The surface covered by the binder was made of helical segments and the loops between them, with leucines and other nonpolar side chains lying among lysines and acidic groups. It belonged to a MADF domain-containing protein from Araneoidea, of which the sequence used may represent a single domain. All structures and binding outcomes were estimated by computation, and none was measured.

Target sequence: MINSETLIALVHSNPELWDVGNMNYPNKSRRLKAWVCIAEKLGVTVEAAKSRWTNLRDLFRRELKKTLRMVKETGDPNAHEPRWRHFKSMLYLKDQMAKYETANCLQYDESLYPQTILGEP

Starting nanobody (VHH): QVQLQESGGGLVQPGGSLRLSCAASGSISSFNIIGWYRQTPGNQRELVATIIFGAFPYYADSLKGRFTISRENAENTVYLQMNSLKPEDTAIYYCKYAELGFGGPSKSYWGQGTQVTVSS

In silico complex, binder last:
């Protein structure tokens, strides 16, 4: 079982894996090196680490959208507090999620992220 | 423990523009919600615009298209750009800071307010 908080922190420490503005974001060699290092520290395969990350990112996006909808519907930013236990630790993704939400709907699209994460960590 | 410093209000002619600034200092959470409200005498404060977690703007429906909220990422300063101002925009504009408690008490703080007057 992968420790989700440890994975979240390791990805945060490797901006090429999540920050589209990072100079190494399109660099496949740097991204693979980062995933290998993360997988080794977690004692899992690269595929397992990437798969868990994709799941966590999707859960975060979902909880974030629910929070934003509740603020819109009620006009009260405190009306809904995110309850998913990893929400706080994943909020560093907020700027990337803002760009994604503006560009397209829920479907994951490689054209919006030159270094796709879906199906490949 | 959060202090808010508003600035940028003043007198402007109809059709003019103003940019309000709200600088937040102290123990600032990354889970903050910072926004602008306005108030005329005898009325409740009404939401103008808010920026959620520093990344997600939301606007009152009646003000769409004329006002833009934005944030200076490194400095916890939120701006309200007000264009095409009308006399009915005359009000005291207040900055409000709120943050989620995540099991603890939520916190919110109001600024002192800055007067915006739109008059010929």
């Amino acid at each position: 079982m992968i420790n989700s908080e440890t994975l979240i922190a390791l990805v945060h420490s490797n901006p090429e894996l999540w920050d589209v503005g990072n100079m190494n974001y399109p660099n496949k060699s740097r991204r693979l090196k980062a995933w290998v290092c993360i997988a080794e520290k977690l004692g899992v395969t690269v595929e397992a680490a990437k798969s868990r990350w994709t799941n966590l990112r999707d859960l975060f996006r979902r909880e974030l959208k629910k929070t934003l909808r509740m603020v819109k519907e009620t006009g009260d930013p405190n009306a809904h507090e995110p309850r998913w236990r990893h929400f706080k630790s994943m909020l560093y993704l907020k700027d990337q999620m803002a760009k994604y939400e503006t560009a397209n709907c829920l479907q994951y699209d490689e054209s919006l992220y030159p270094q796709t994460i879906l199906g490949e960590p | 423990q959060v202090q808010l410093q508003e600035s940028g209000g003043g007198l402007v002619q109809p059709g003019g523009s103003l940019r309000l600034s709200c600088a937040a200092s102290g123990s600032i959470s990354s889970f903050n919600i910072i926004g602008w409200y306005r108030q005329t005498p005898g009325n409740q404060r009404e939401l103008v615009a808010t920026i959620i977690f520093g990344a997600f703007p939301y606007y009152a429906d009646s003000l769409k298209g004329r006002f833009t909220i934005s944030r200076e990422n490194a400095e916890n300063t939120v701006y309200l750009q007000m264009n095409s101002l009308k006399p009915e925009d005359t009000a005291i504009y207040y900055c409000k800071y709120a943050e989620l408690g995540f099991g603890g008490p939520s916190k919110s703080y109001w600024g002192q307010g800055t007067q915006v007057t739109v008059s010929s």

Residues were numbered sequentially along each chain, without an antibody numbering scheme. At each step a script made swaps in the binder, and the variant was compared with the reference, the best design up to that point.

## Step 1: Positions 53 and 56

With F53I/F56K, predicted binding deteriorated sharply, and the starting design remained the reference. In the binder's CDR2, Phe53 had rested on target Leu64, Thr67 and Phe87, and Phe56 on target Leu64, Leu68, Lys94, Met97 and Ala98. The variant could not be placed reliably. Losing both rings and bringing a positive charge to this largely nonpolar patch were plausible causes, though their effects could not be separated.

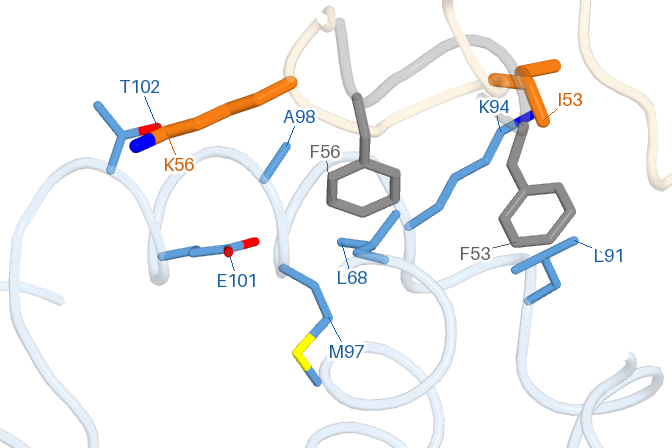
F53I/F56K laid onto the earlier pose near target Leu68, Leu91, Lys94 and Met97, with old side chains gray, new ones orange and target residues blue. Each close-up shows one of several predicted models, with close polar atoms joined by dashes; the description keeps to bonds found in a majority of the models.

## Step 2: Positions 52 and 102

The binder with I52V/F102I was expected to bind far less avidly than the reference and was discarded. Ile52 in CDR2 had lain against target Leu68 and Val71, and Phe102 in CDR3 against target Glu81, Pro82 and Lys88. Both replacements were smaller and may have left gaps, but no dependable pose emerged to show which mattered.

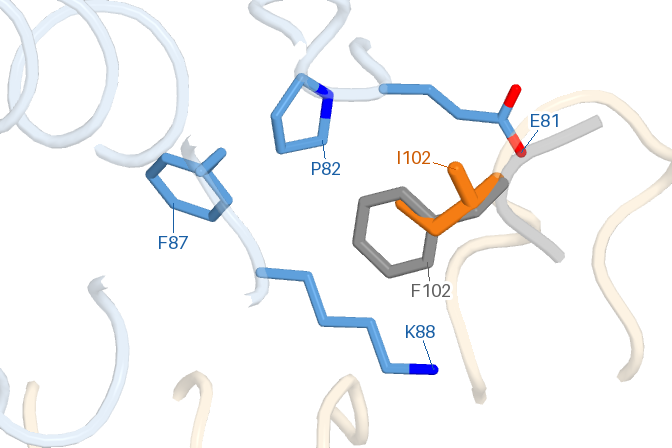
F102I beside target Glu81, Pro82, Phe87 and Lys88.

## Step 3: Positions 100 and 106

Upon L100Y/S106Q, the complex was predicted to form more readily, and this variant became the reference. In CDR3, Leu100 had packed only on target Pro82. Tyr100 also reached target Thr67, His80 and Glu81, and hydrogen-bonded to the backbone of Pro77 and His80. Gln106 bonded to target Glu81, whereas the serine had lacked a steady partner. Polar groups seemed to suit this loop and its available backbone atoms, although the gain belonged to the pair.

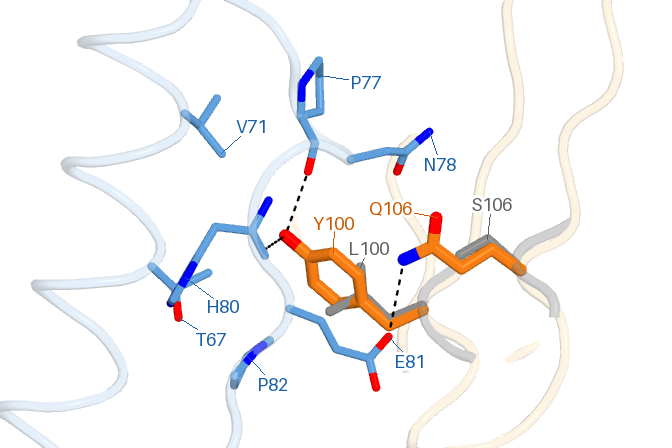
L100Y/S106Q near target Thr67, Pro77, His80, Glu81 and Pro82.

## Step 4: Position 31

Assessed computationally, F31W performed like the reference and was not retained. Phe31 in CDR1 had touched target Lys88 and Leu91, while tryptophan kept only Lys88. Binder Ser30 gained a backbone hydrogen bond to target Lys94, and binder Phe102 stopped packing on Glu81. The larger ring apparently traded contacts without net benefit.

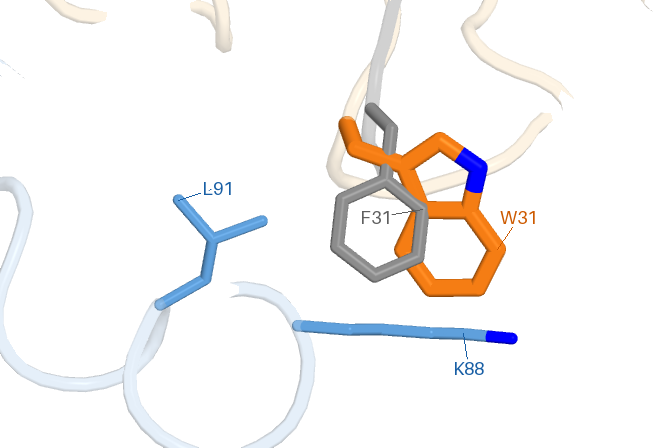
F31W beside target Lys88 and Leu91.

## Step 5: Positions 50 and 100

Against the reference, the T50A/Y100E variant lost heavily on predicted affinity and was dropped. Thr50 in CDR2 had only grazed target Pro77, whereas Tyr100 had packed and hydrogen-bonded along the target loop. No reliable pose was found. Glutamate was the likelier culprit, since it removed the ring and brought a negative charge near target Glu81, but it was not tested alone.

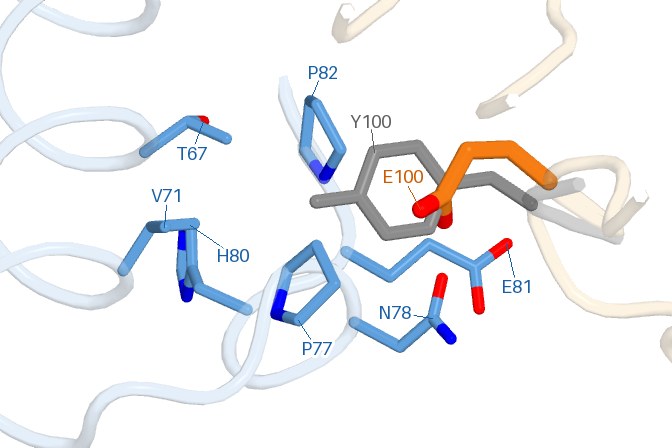
Y100E near target Pro77, His80, Glu81 and Pro82.

## Step 6: Positions 52 and 56

I52F/F56Y was expected to weaken the complex greatly and was rejected. The model no longer settled on a binding position. Phenylalanine may have been too bulky for the place Ile52 had held against target Leu68 and Val71, or the hydroxyl of Tyr56 may have lacked a partner near target Leu64 and Met97.

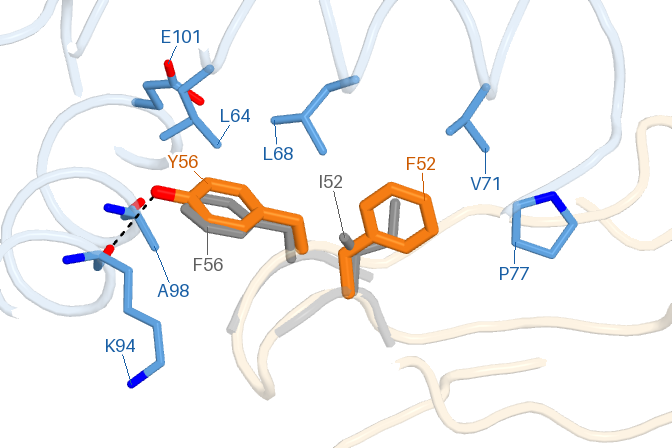
I52F/F56Y near target Leu64, Leu68, Val71, Lys94 and Ala98.

## Step 7: Position 53

With F53I alone, predicted binding deteriorated, and the reference stood. Phe53 had packed on target Leu64, Phe87 and Leu91, with its backbone bonded to Lys94. The variant adopted a different pose, in which Ile53 merely brushed target Lys72. Hydrophobicity alone thus seemed insufficient, and the broad ring was probably needed to seat CDR2.

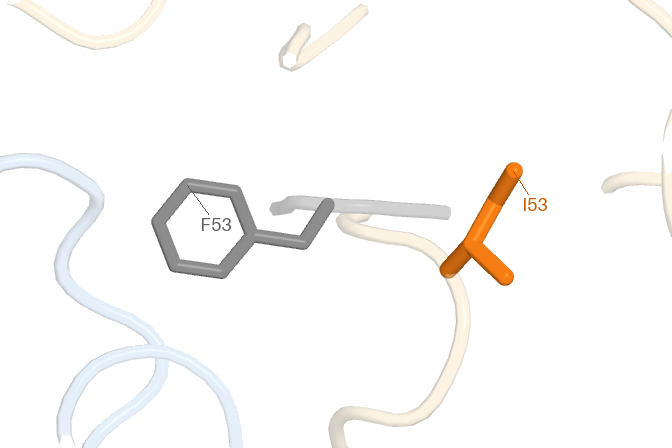
F53I, with the old binder laid onto the new pose and no target residue near enough to be drawn.

## Step 8: Position 98

The binder with A98V was expected to bind more avidly than the reference, and replaced it. Ala98 in CDR3 had scarcely reached target Asn78, while valine packed on both Pro77 and Asn78. Binder Lys96 gained a salt bridge with target Asp76 and a hydrogen bond to Asn78, although binder Phe102 stopped packing on Glu81 and Pro82. The small branched side chain probably filled a gap against the target.

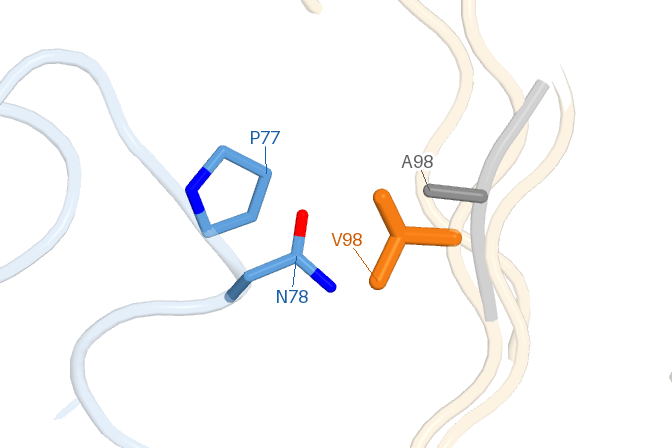
A98V beside target Pro77 and Asn78.

## Step 9: Position 56

Upon F56N, the complex was predicted to form far less readily, and the swap was abandoned. Asparagine held none of the contacts that Phe56 had made with target Leu64, Leu68, Lys94, Met97 and Ala98. The pose shifted, and binder Phe53 also came away from target Leu64, Phe87 and Leu91. This single swap suggested that Phe56 was a hydrophobic anchor on which the neighbouring ring depended.

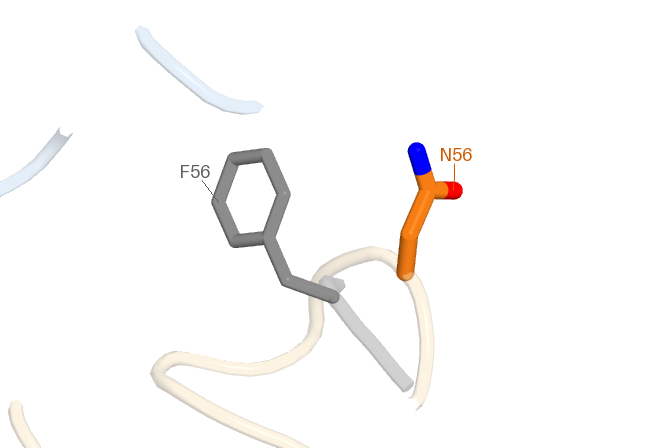
F56N, with the old binder laid onto the new pose and no target residue within drawing range.

## Step 10: Positions 98 and 102

In the modelling, V98L/F102Y underperformed the reference and was set aside. Leu98 kept target Asn78 but lost Pro77. Tyr102 retained the backbone bond to target Glu81 but moved from Phe87 and Lys88 to Pro82. Binder Lys96 lost its links to target Asp76 and Asn78. Either enlarged side chain could have disturbed the fit of CDR3.

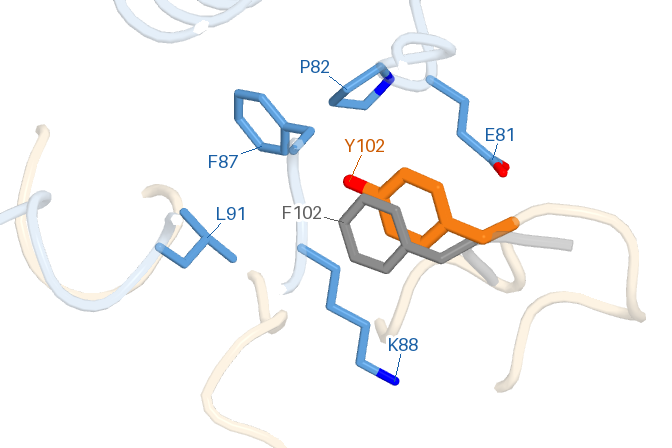
F102Y among target Glu81, Pro82, Phe87, Lys88 and Leu91.

## Step 11: Position 108

Against the reference, the S108R variant lost on predicted affinity and was not kept. Ser108 in CDR3 had made only glancing contact with target Asn78. Arginine packed on it, but binder Lys96 lost its bonds to Asp76 and Asn78, and binder Phe53 left target Thr67. A long, positive side chain may have crowded or repelled the lysine.

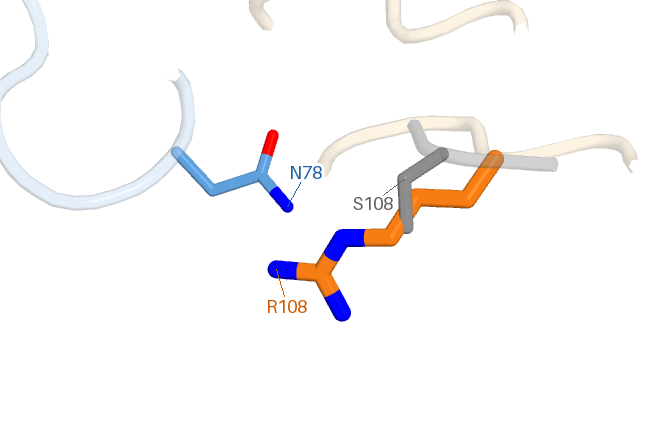
S108R beside target Asn78.

## Step 12: Positions 55 and 100

A55T/Y100Q was expected to weaken the complex markedly, leaving the reference in place. In CDR2, Ala55 had packed on target Lys94, and Thr55 hydrogen-bonded to Lys94 and Asp95. Gln100, however, only skimmed target Pro77, His80 and Glu81, without tyrosine's packing or bonds to the backbone. Together with step 5, this suggested that polarity could not replace the ring at position 100, though both tests included another swap.

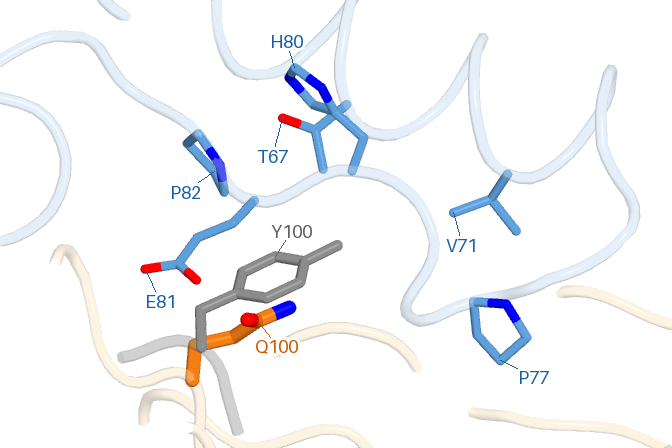
Y100Q near target Thr67, Pro77, His80, Glu81 and Pro82.

## Step 13: Position 106

With the reversion Q106S, predicted binding persisted essentially unchanged, and Gln106 stayed in the reference. Serine kept the hydrogen bond to target Glu81 but gave up glutamine's bonding and packing with Asn78. Those contacts appeared dispensable, which pointed indirectly to Tyr100 as the main contributor in step 3.

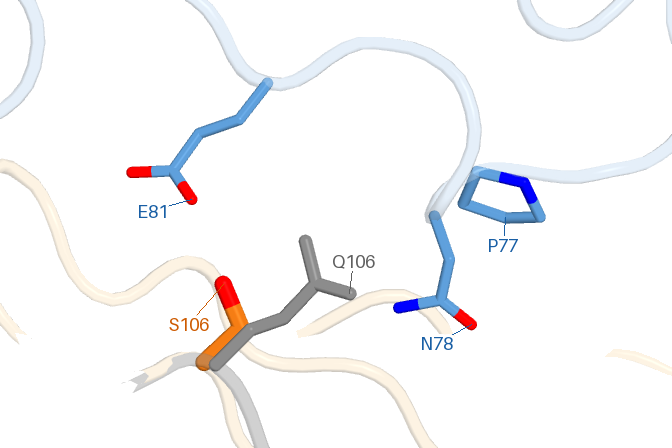
Q106S near target Pro77, Asn78 and Glu81.

## Step 14: Positions 101 and 102

The binder with G101S/F102I was expected to bind about as avidly as the reference and was not adopted. Ser101 preserved glycine's backbone bond to target Glu81. Ile102 lost its own bond to Glu81 and left target Phe87 and Lys88 for Arg83. The pose shifted, and binder Phe31 gained target Pro82 and Phe87, perhaps in compensation. This cast suspicion on I52V in step 2, although the surrounding sequence differed.

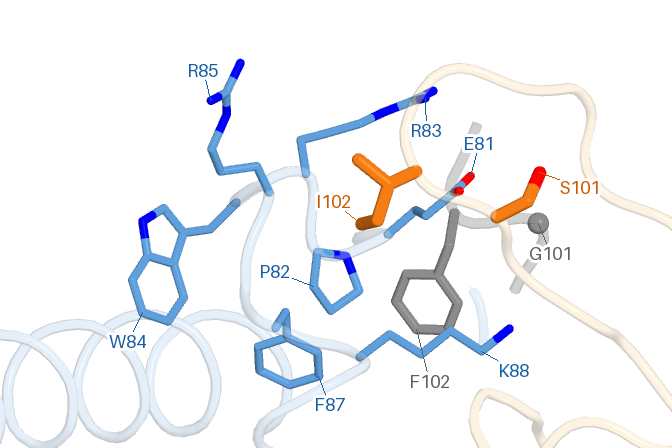
G101S/F102I near target Glu81, Pro82, Arg83, Phe87 and Lys88.

## Step 15: Position 53

Upon F53V, the complex was predicted to form much less readily, and the variant was discarded. Phe53 had spanned target Leu64, Thr67, Phe87 and Leu91, and with valine no credible pose remained. As with isoleucine, a smaller branched side chain was probably unable to bridge these helical segments.

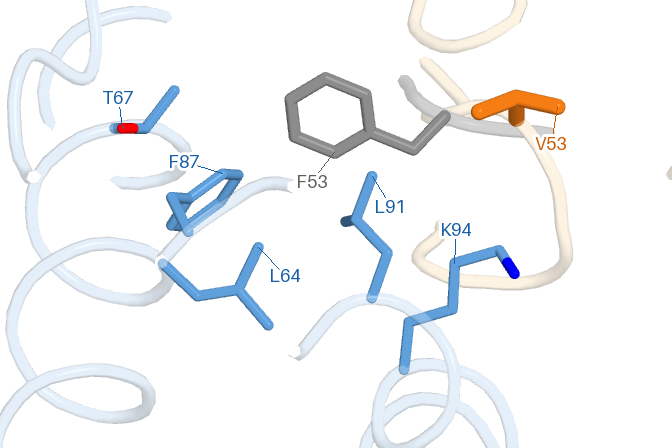
F53V near target Leu64, Thr67, Phe87, Leu91 and Lys94.

## Step 16: Positions 55 and 58

Assessed computationally, A55V/Y58N outperformed the reference and took its place. In CDR2, Val55 kept alanine's packing on target Lys94 and added Ala98. Asn58 still lay against target Lys72 but lacked tyrosine's bond to its backbone. Binder Gln106 gained a bond to the backbone of target Asn78, while binder Lys96 lost its salt bridge with Asp76. Extra nonpolar contact from valine was a plausible benefit, but neither swap was isolated.

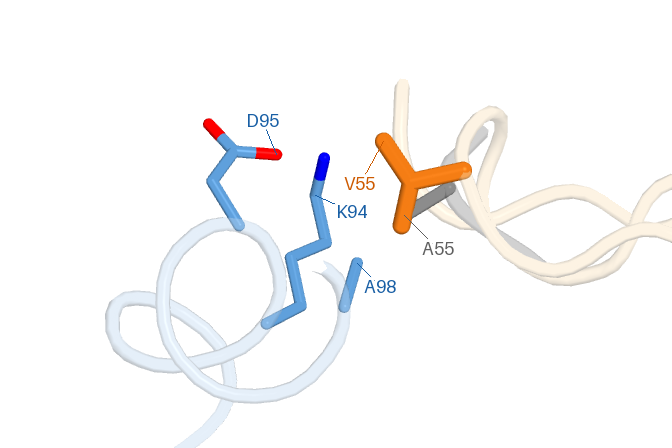
A55V beside target Lys94, Asp95 and Ala98.

## Step 17: Positions 33 and 59

Against the reference, the I33A/Y59E variant lost on predicted affinity and was rejected. Ala33 in CDR1 still packed on target Pro77, and Glu59 in CDR2, like the tyrosine, hardly reached target Lys72. Binder Tyr37 and Gln106 lost their bonds to the backbone of target Gly75 and Asn78, respectively. The contacts at the swapped positions did not themselves explain the decline.

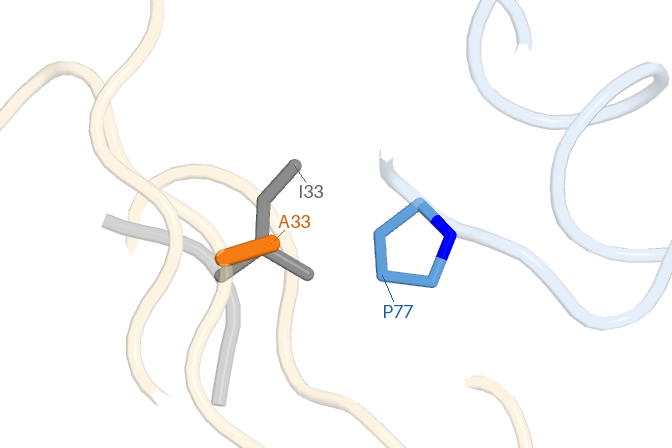
I33A beside target Pro77.

## What the target wants from a binder

The best design came from step 16 and carried A55V/Y58N/A98V/L100Y/S106Q. It had a confidently modelled interface and was predicted to bind far better than the starting nanobody.

Final sequence: QVQLQESGGGLVQPGGSLRLSCAASGSISSFNIIGWYRQTPGNQRELVATIIFGVFPNYADSLKGRFTISRENAENTVYLQMNSLKPEDTAIYYCKYVEYGFGGPQKSYWGQGTQVTVSS

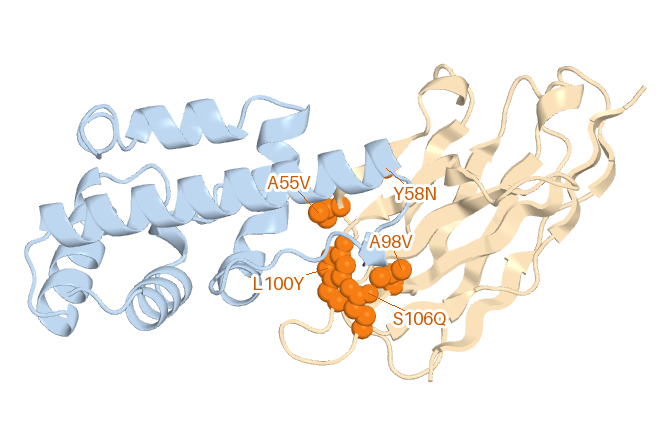
The whole final complex, with the target pale blue, the binder pale orange and side chains that differ from the start shown as orange spheres.

On the target's helices, the predictions favored a hydrophobic CDR2, with Phe53 on target Leu64, Phe87 and Leu91, and Phe56 on target Leu64, Leu68, Met97 and Ala98. Beside them lay binder Ile52, on target Leu68 and Val71, and binder Val55, on target Lys94 and Ala98. Along the target stretch from Pro77 to Pro82, they favored a compact valine at binder position 98 and a tyrosine at 100 that could both pack and bond to the backbone. Binder positions 31 and 106 were more permissive, as were 58 and 102 in particular pairings, and the salt bridge to target Asp76 was not essential.

The predictions disfavored smaller aliphatic residues at binder position 53, asparagine at 56 and arginine at 108. On the weaker evidence of paired swaps, they also argued against resizing Ile52, shrinking Ile33, enlarging Val98, placing lysine or tyrosine at 56, or exchanging Tyr100 for a polar side chain without a ring.